# Changes to a minibinder against Immunity protein 8

The target is Immunity protein 8 from Rugosimonospora.

Target sequence: MRHELLRRHRMPADCVFTLWLDFGAGRDRDEIDFTEFYDYPSRADKDGREYAYSVYVPARDLNRLVDALGRRCGQQPPEPDPRDTLVACFRALVDRGDLGDHLAIEGNVRALRSWLDEAGIGHREGRWAWFDSD

Starting binder sequence: MSEENREELRKLMYKFADELAKMVEEGKSKEEIFAKIQEQMRKIKKWLKKKGVPAKKLDLAQAGATLNYLVSYYPDPTAEDFKFAFDKLLDDLQ

In silico complex, binder last:
Amino acid sequence: MRHELLRRHRMPADCVFTLWLDFGAGRDRDEIDFTEFYDYPSRADKDGREYAYSVYVPARDLNRLVDALGRRCGQQPPEPDPRDTLVACFRALVDRGDLGDHLAIEGNVRALRSWLDEAGIGHREGRWAWFDSD
Amino acid sequence: MSEENREELRKLMYKFADELAKMVEEGKSKEEIFAKIQEQMRKIKKWLKKKGVPAKKLDLAQAGATLNYLVSYYPDPTAEDFKFAFDKLLDDLQ
Repeated sequence: MRHELLRRHRMPADCVFTLWLDFGAGRDRDEIDFTEFYDYPSRADKDGREYAYSVYVPARDLNRLVDALGRRCGQQPPEPDPRDTLVACFRALVDRGDLGDHLAIEGNVRALRSWLDEAGIGHREGRWAWFDSD
Repeated sequence: MSEENREELRKLMYKFADELAKMVEEGKSKEEIFAKIQEQMRKIKKWLKKKGVPAKKLDLAQAGATLNYLVSYYPDPTAEDFKFAFDKLLDDLQ
């Protein structure tokens, strides 16, 4: 299930900016997907471009990720499913401006990757770019 | 979306998954496969528009990113791996 963490209309670029968290990504549905998505209409970008920048974390590291993010945003109330605790952690980070307020391209995935590196949590990157130039 | 249109789209997506798996088997470069994924996703978007099936940009982008991710990090992704990404998109469509 994909969780929308943030949606903002950014001016003057006229970009619809989205952050999402999804579970069950990857080959065996065993990856956690954090994605930063930019949607530029044709008027704001001559090509009408879309960009997605993703961080994938193995589901086996879920508890480590909850712990690392909880140390940054304050411990969230535990849920019966630790995936719901993780969603709460990400939402808390967004509410604090620790995610979502990085205006540079890839700024939010870079912040997350930095925290994962500090915590020793392995991760992989994904990218998508769609150019509507035709 | 009608069940007829859903089945037609599934067949198209599964054909595309087989094409990607064949390119992997043939040893095509990652760049060549990424370009094919771009082409396939554009054809899906065009098909959806032609049939009047609404699609969220987020769903299409996630599908493309997932296909690219499979190519980038798995040494021998199979047709089944690519079908997983397309099945998720198909489930997200109404």

All structures and outcomes here are computed predictions, untested by experiment.

## Q62N

Problem: Is the starting binder, our first parent, predicted to be improved by Q62N?

Solution: It appears not; predicted binding worsens. In helix 3, the binder's Q62 lies against target W20 and hydrogen-bonds to target R2, D22 and D33. Asparagine keeps W20 and R2 but loses the aspartates, probably because it is too short. The parent stays.

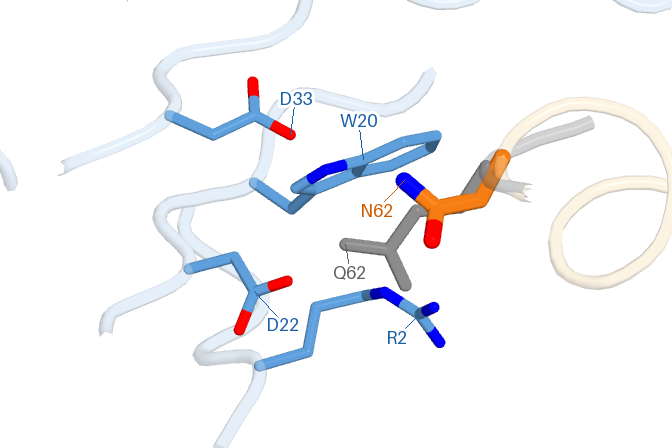
Q62N with target R2, W20, D22 and D33, showing the old side chain in gray, the new in orange and target residues in blue. Each close-up shows one of several predicted models, with close polar atoms joined by dashes; the description keeps to bonds found in a majority of the models.

## K45R and A61P

Problem: How do K45R and A61P together affect the modelled bound state?

Solution: It is greatly destabilised, and the parent stays. Binder K45 in helix 2 rests on target W130, and A61 in helix 3 on target F37, but the mutant cannot be placed reliably. Proline may disrupt the helix, though neither change is tested alone.

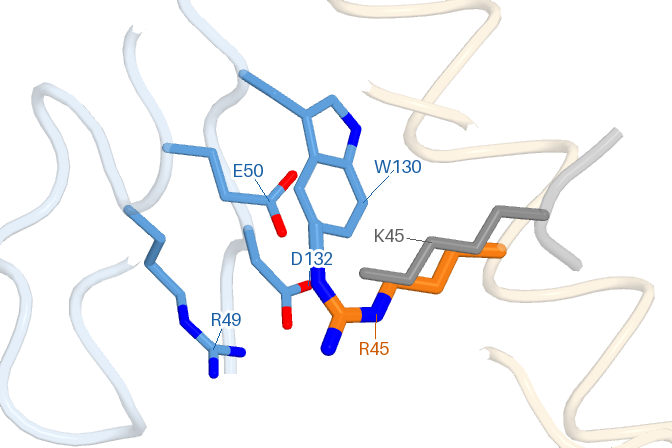
K45R with target R49, E50, W130 and D132.

## Y69F

Problem: Compared with the parent, does the Y69F mutant have improved predicted binding?

Solution: No, predicted binding is on a par, so the parent stays. In helix 3, phenylalanine loses the tyrosine's hydrogen bond to target E31 and its contact with G26, but still lies against E31, Y56 and R124. The ring seems to matter more than the hydroxyl.

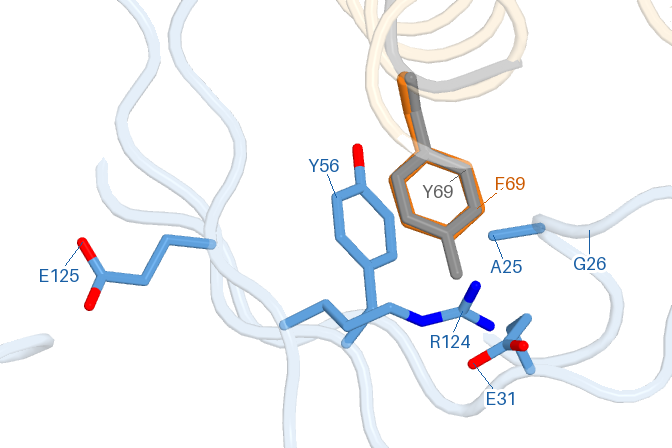
Y69F with target G26, E31, Y56 and R124.

## I37W and F84I

Problem: Does combining I37W and F84I favour or disfavour binding in the model?

Solution: It strongly disfavours predicted binding. Binder I37 in helix 2 touches target W128, and F84 in helix 4 touches target R29; the mutant has no dependable bound arrangement. Added bulk at 37 or the lost ring at 84 could be responsible. The parent stays.

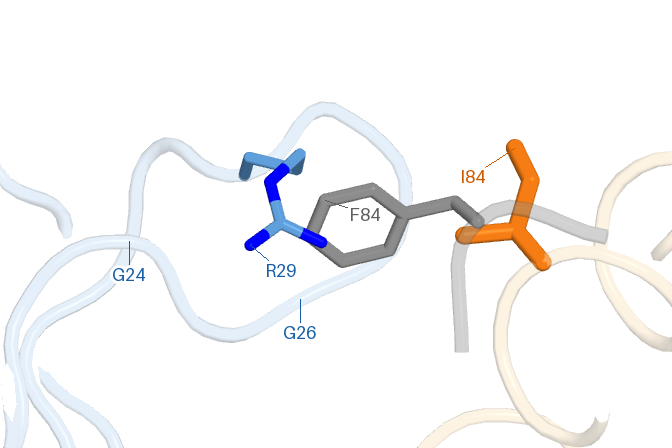
F84I with target G24, G26 and R29.

## L70F

Problem: How is L70F expected to change binding?

Solution: It greatly boosts predicted binding, and this mutant becomes the parent. Leucine in helix 3 touches target R27, while phenylalanine also reaches G26, and binder Y74 gains a hydrogen bond to target E31. The ring may fit this target loop better in this parent, though such small contact differences hardly explain so large a gain.

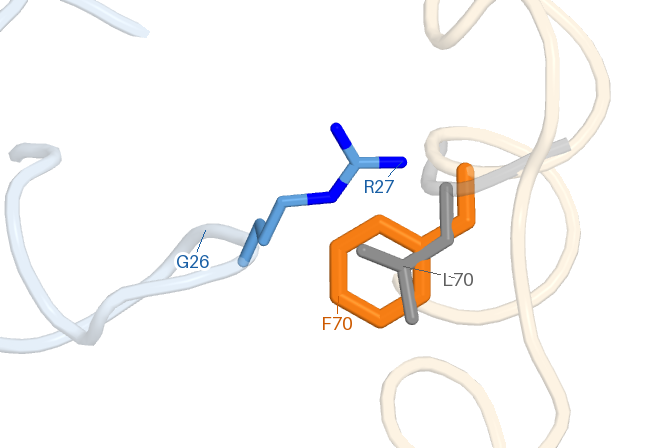
L70F with target G26 and R27.

## K57H and D59W

Problem: Is the binder predicted to be improved by K57H with D59W?

Solution: It appears not; predicted binding worsens sharply. In the parent's helix 3, K57 forms a salt bridge with target D39, and D59 with target R2. The mutant's position on the target is uncertain. Losing these complementary charges is a plausible cause, but the changes cannot be judged separately. The parent stays.

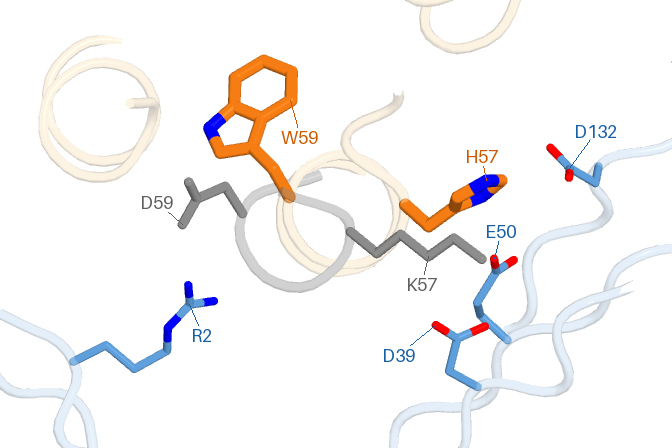
K57H and D59W with target R2, D39, E50 and D132.

## Y74E

Problem: What is the impact of Y74E on the modelled bound state?

Solution: It is strongly destabilised, so the parent stays. Y74, in the binder's loop after helix 3, lies against target R27 and hydrogen-bonds to its backbone and to target E31. Glutamate keeps the R27 contact but trades those hydrogen bonds for a salt bridge with it. That apparently cannot replace the tyrosine, and an acid near E31 may also be repelled.

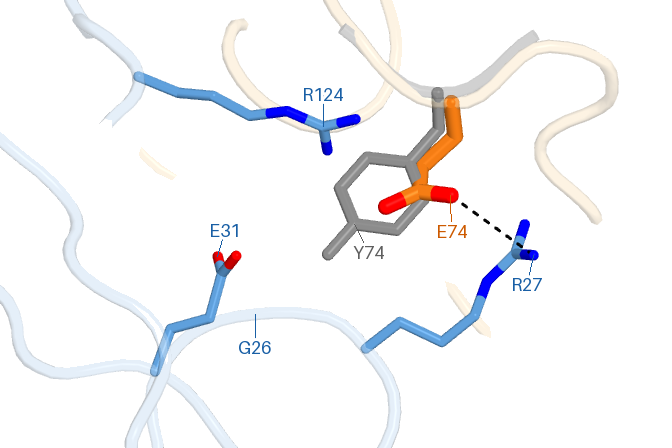
Y74E with target G26, R27, E31 and R124.

## F70H

Problem: Does the F70H mutant improve on the parent's predicted binding?

Solution: No, the predictions are about level, and the parent stays. Histidine only grazes target G26 and R27, where phenylalanine sits snugly, and binder Y74 loses its hydrogen bond to target E31. Neither feature seems essential, which weakens them as explanations for L70F.

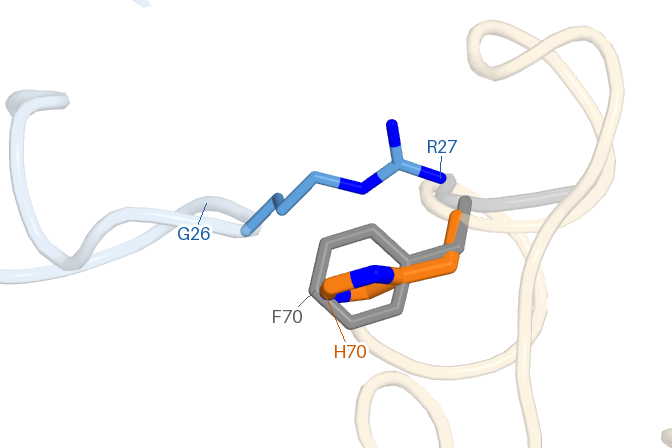
F70H with target G26 and R27.

## Q62M

Problem: Does Q62M favour or disfavour predicted binding?

Solution: It heavily disfavours binding in the model. Methionine touches target T35, giving up glutamine's contact with target W20 and its hydrogen bonds to R2, D22 and D33. It has a similar length but no amide, suggesting that this charged patch needs a polar partner. The parent stays.

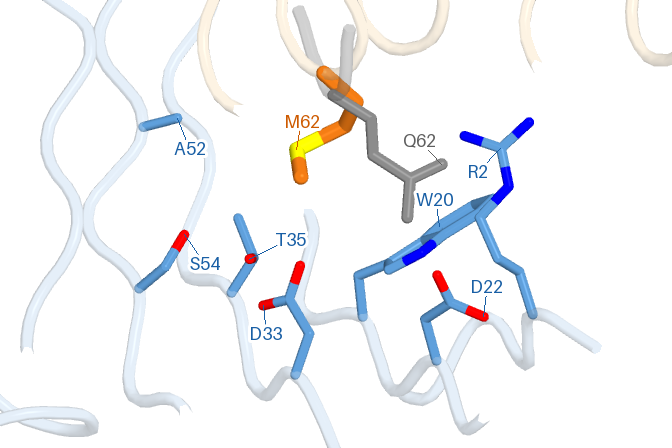
Q62M with target R2, W20, D22, D33 and T35.

## Q62F

Problem: What does Q62F do to expected binding?

Solution: It severely erodes predicted binding, and the parent stays. Phenylalanine presses against target R2, W20 and D22 but makes none of glutamine's hydrogen bonds. Binder N68 also loses its bond to the backbone of target R127. Taken with Q62N and Q62M, this suggests that position 62 needs both reach and polarity.

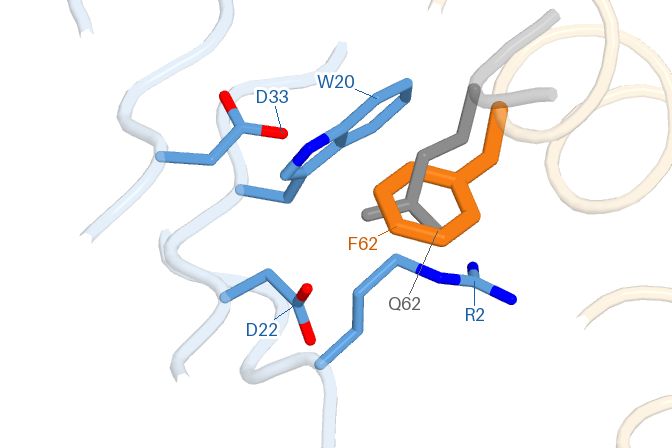
Q62F with target R2, W20, D22 and D33.

## P77Q

Problem: Is the binder predicted to be improved by P77Q?

Solution: It appears not; predicted binding scarcely changes. The binder's loop residue P77 only brushes target R27, and glutamine finds no lasting partner. Binder Y74 loses its hydrogen bond to the R27 backbone at no evident cost. Position 77 looks peripheral, and the parent stays.

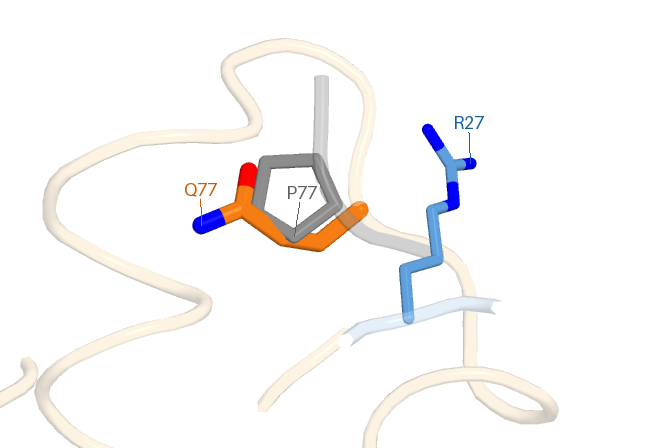
P77Q with target R27.

## D76W

Problem: How does the modelled bound state respond to D76W?

Solution: It is destabilised, so the parent stays. At this binder loop position, both side chains make only glancing contact with target R27. Binder Y74 loses its bond to target E31, but that is harmless in F70H. The contacts leave the decline unexplained; tryptophan may disturb the loop itself.

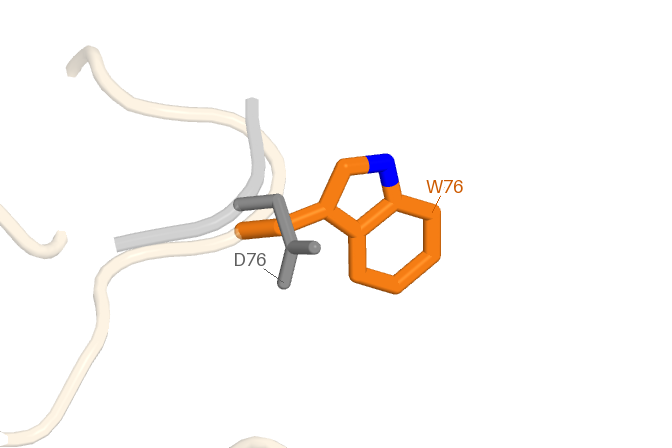
D76W, with no target residue close enough to be drawn.

## L58E and P77A

Problem: Does the mutant with L58E and P77A have better predicted binding than the parent?

Solution: Yes, predicted binding improves, making this the new parent. In helix 3, glutamate gives up leucine's contact with target T18, keeps W20 and F37, and adds a salt bridge to R7. Alanine at 77, like proline, hardly meets target R27. Binder Y74 now hydrogen-bonds to target R124 instead of E31 and the R27 backbone. The new charge pair is an attractive explanation, but neither change is isolated.

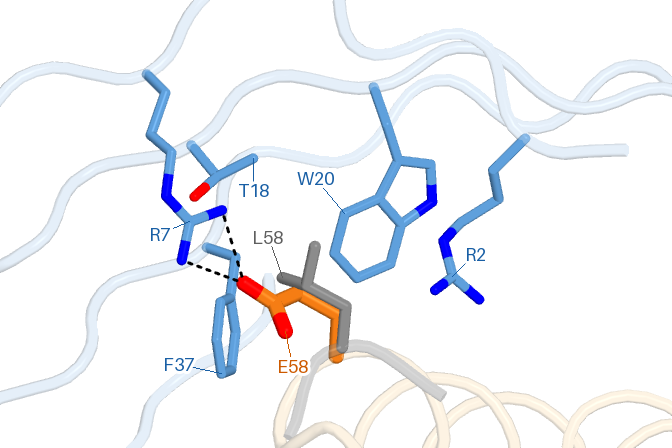
L58E with target R7, T18, W20 and F37.

## D81N

Problem: Does D81N favour or disfavour binding in the model?

Solution: It does neither appreciably, and the parent stays. In helix 4, asparagine remains against target R27 but lacks the charge for aspartate's salt bridge. Binder D76 also loses its backbone hydrogen bond to R27. The salt bridge seems dispensable, perhaps because water competes for these charges.

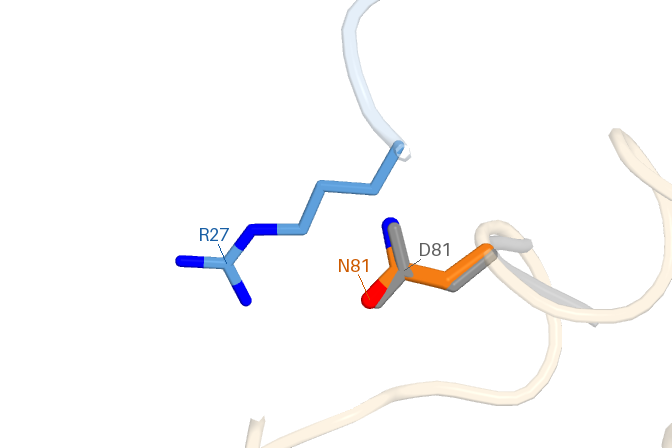
D81N with target R27.

## E58Q and Y69F

Problem: How do E58Q and Y69F together change predicted binding?

Solution: They erode it, so the parent stays. Glutamine at 58 keeps target W20 and F37 but loses the salt bridge to R7. Phenylalanine at 69 keeps its packing but loses the hydrogen bond to target E31. Since Y69F alone is neutral in an earlier parent, the lost charge is the likelier cause, though this remains an inference.

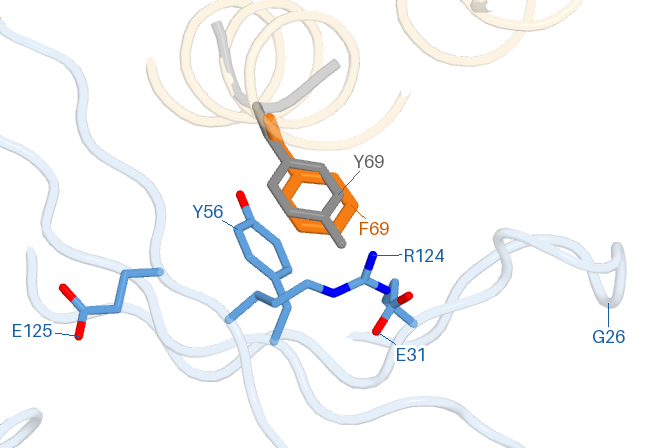
Y69F with target G26, E31, Y56 and R124.

## F70L

Problem: Is the binder predicted to be improved by F70L?

Solution: It appears so, and the change is kept. Leucine retains target R27 but releases G26. Binder T66 now touches G26 and hydrogen-bonds through its backbone to target Y56, while binder D76 loses its bonds to R27. This undoes L70F, itself a large predicted gain. The preference at 70 may depend on L58E and P77A, but the contacts do not settle why.

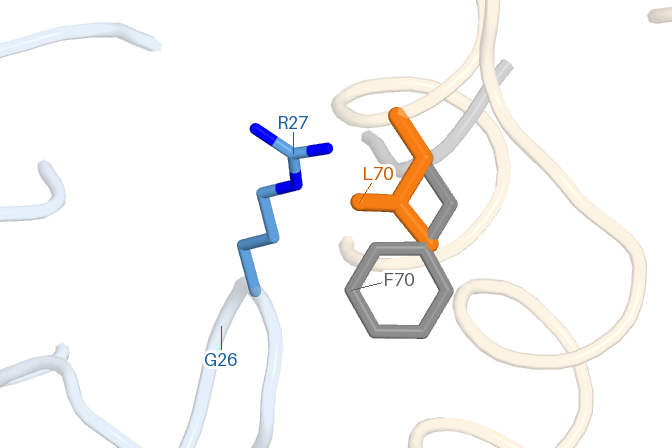
F70L with target G26 and R27.

## The resulting design

The F70L mutant is the best design overall, with a confidently modelled interface and far better predicted binding than the start. It differs from the start only by L58E and P77A.

Final binder sequence: MSEENREELRKLMYKFADELAKMVEEGKSKEEIFAKIQEQMRKIKKWLKKKGVPAKKEDLAQAGATLNYLVSYYPDATAEDFKFAFDKLLDDLQ

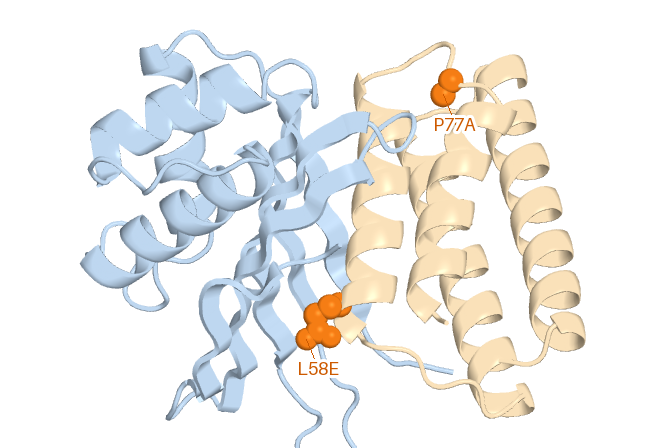
The whole final complex, with the target pale blue, the binder pale orange and side chains that differ from the start as orange spheres.

## What this target wants

The predictions favour a binder whose helix 3 lays polar and aromatic side chains across the target's strands. The clearest preference is glutamine at binder position 62, resting on target W20 and hydrogen-bonding to D22 and D33. Tyrosine at 74, beside target R27 and R124, is much preferred to glutamate. Glutamate at 58 appears useful for pairing with target R7, although the evidence comes from paired changes.

Binder position 69 accepts either aromatic residue tried, and 81 accepts aspartate or asparagine. Position 77 is tolerant, while the choice between leucine and a ring at 70 seems to depend on context.

Elsewhere, binder I37, Q38, M41, R42 and K45 cover target W128 and W130, A61 meets F37, and F84 meets R29. Binder K57 pairs with target D39 and E50, D59 with R2, and K88 with D22. None of these is tested singly, so keeping them is the cautious choice.

The predictions argue against a shorter or nonpolar side chain at 62, glutamate at 74 and tryptophan at 76, and against the pairs K45R with A61P, I37W with F84I, K57H with D59W, and E58Q with Y69F.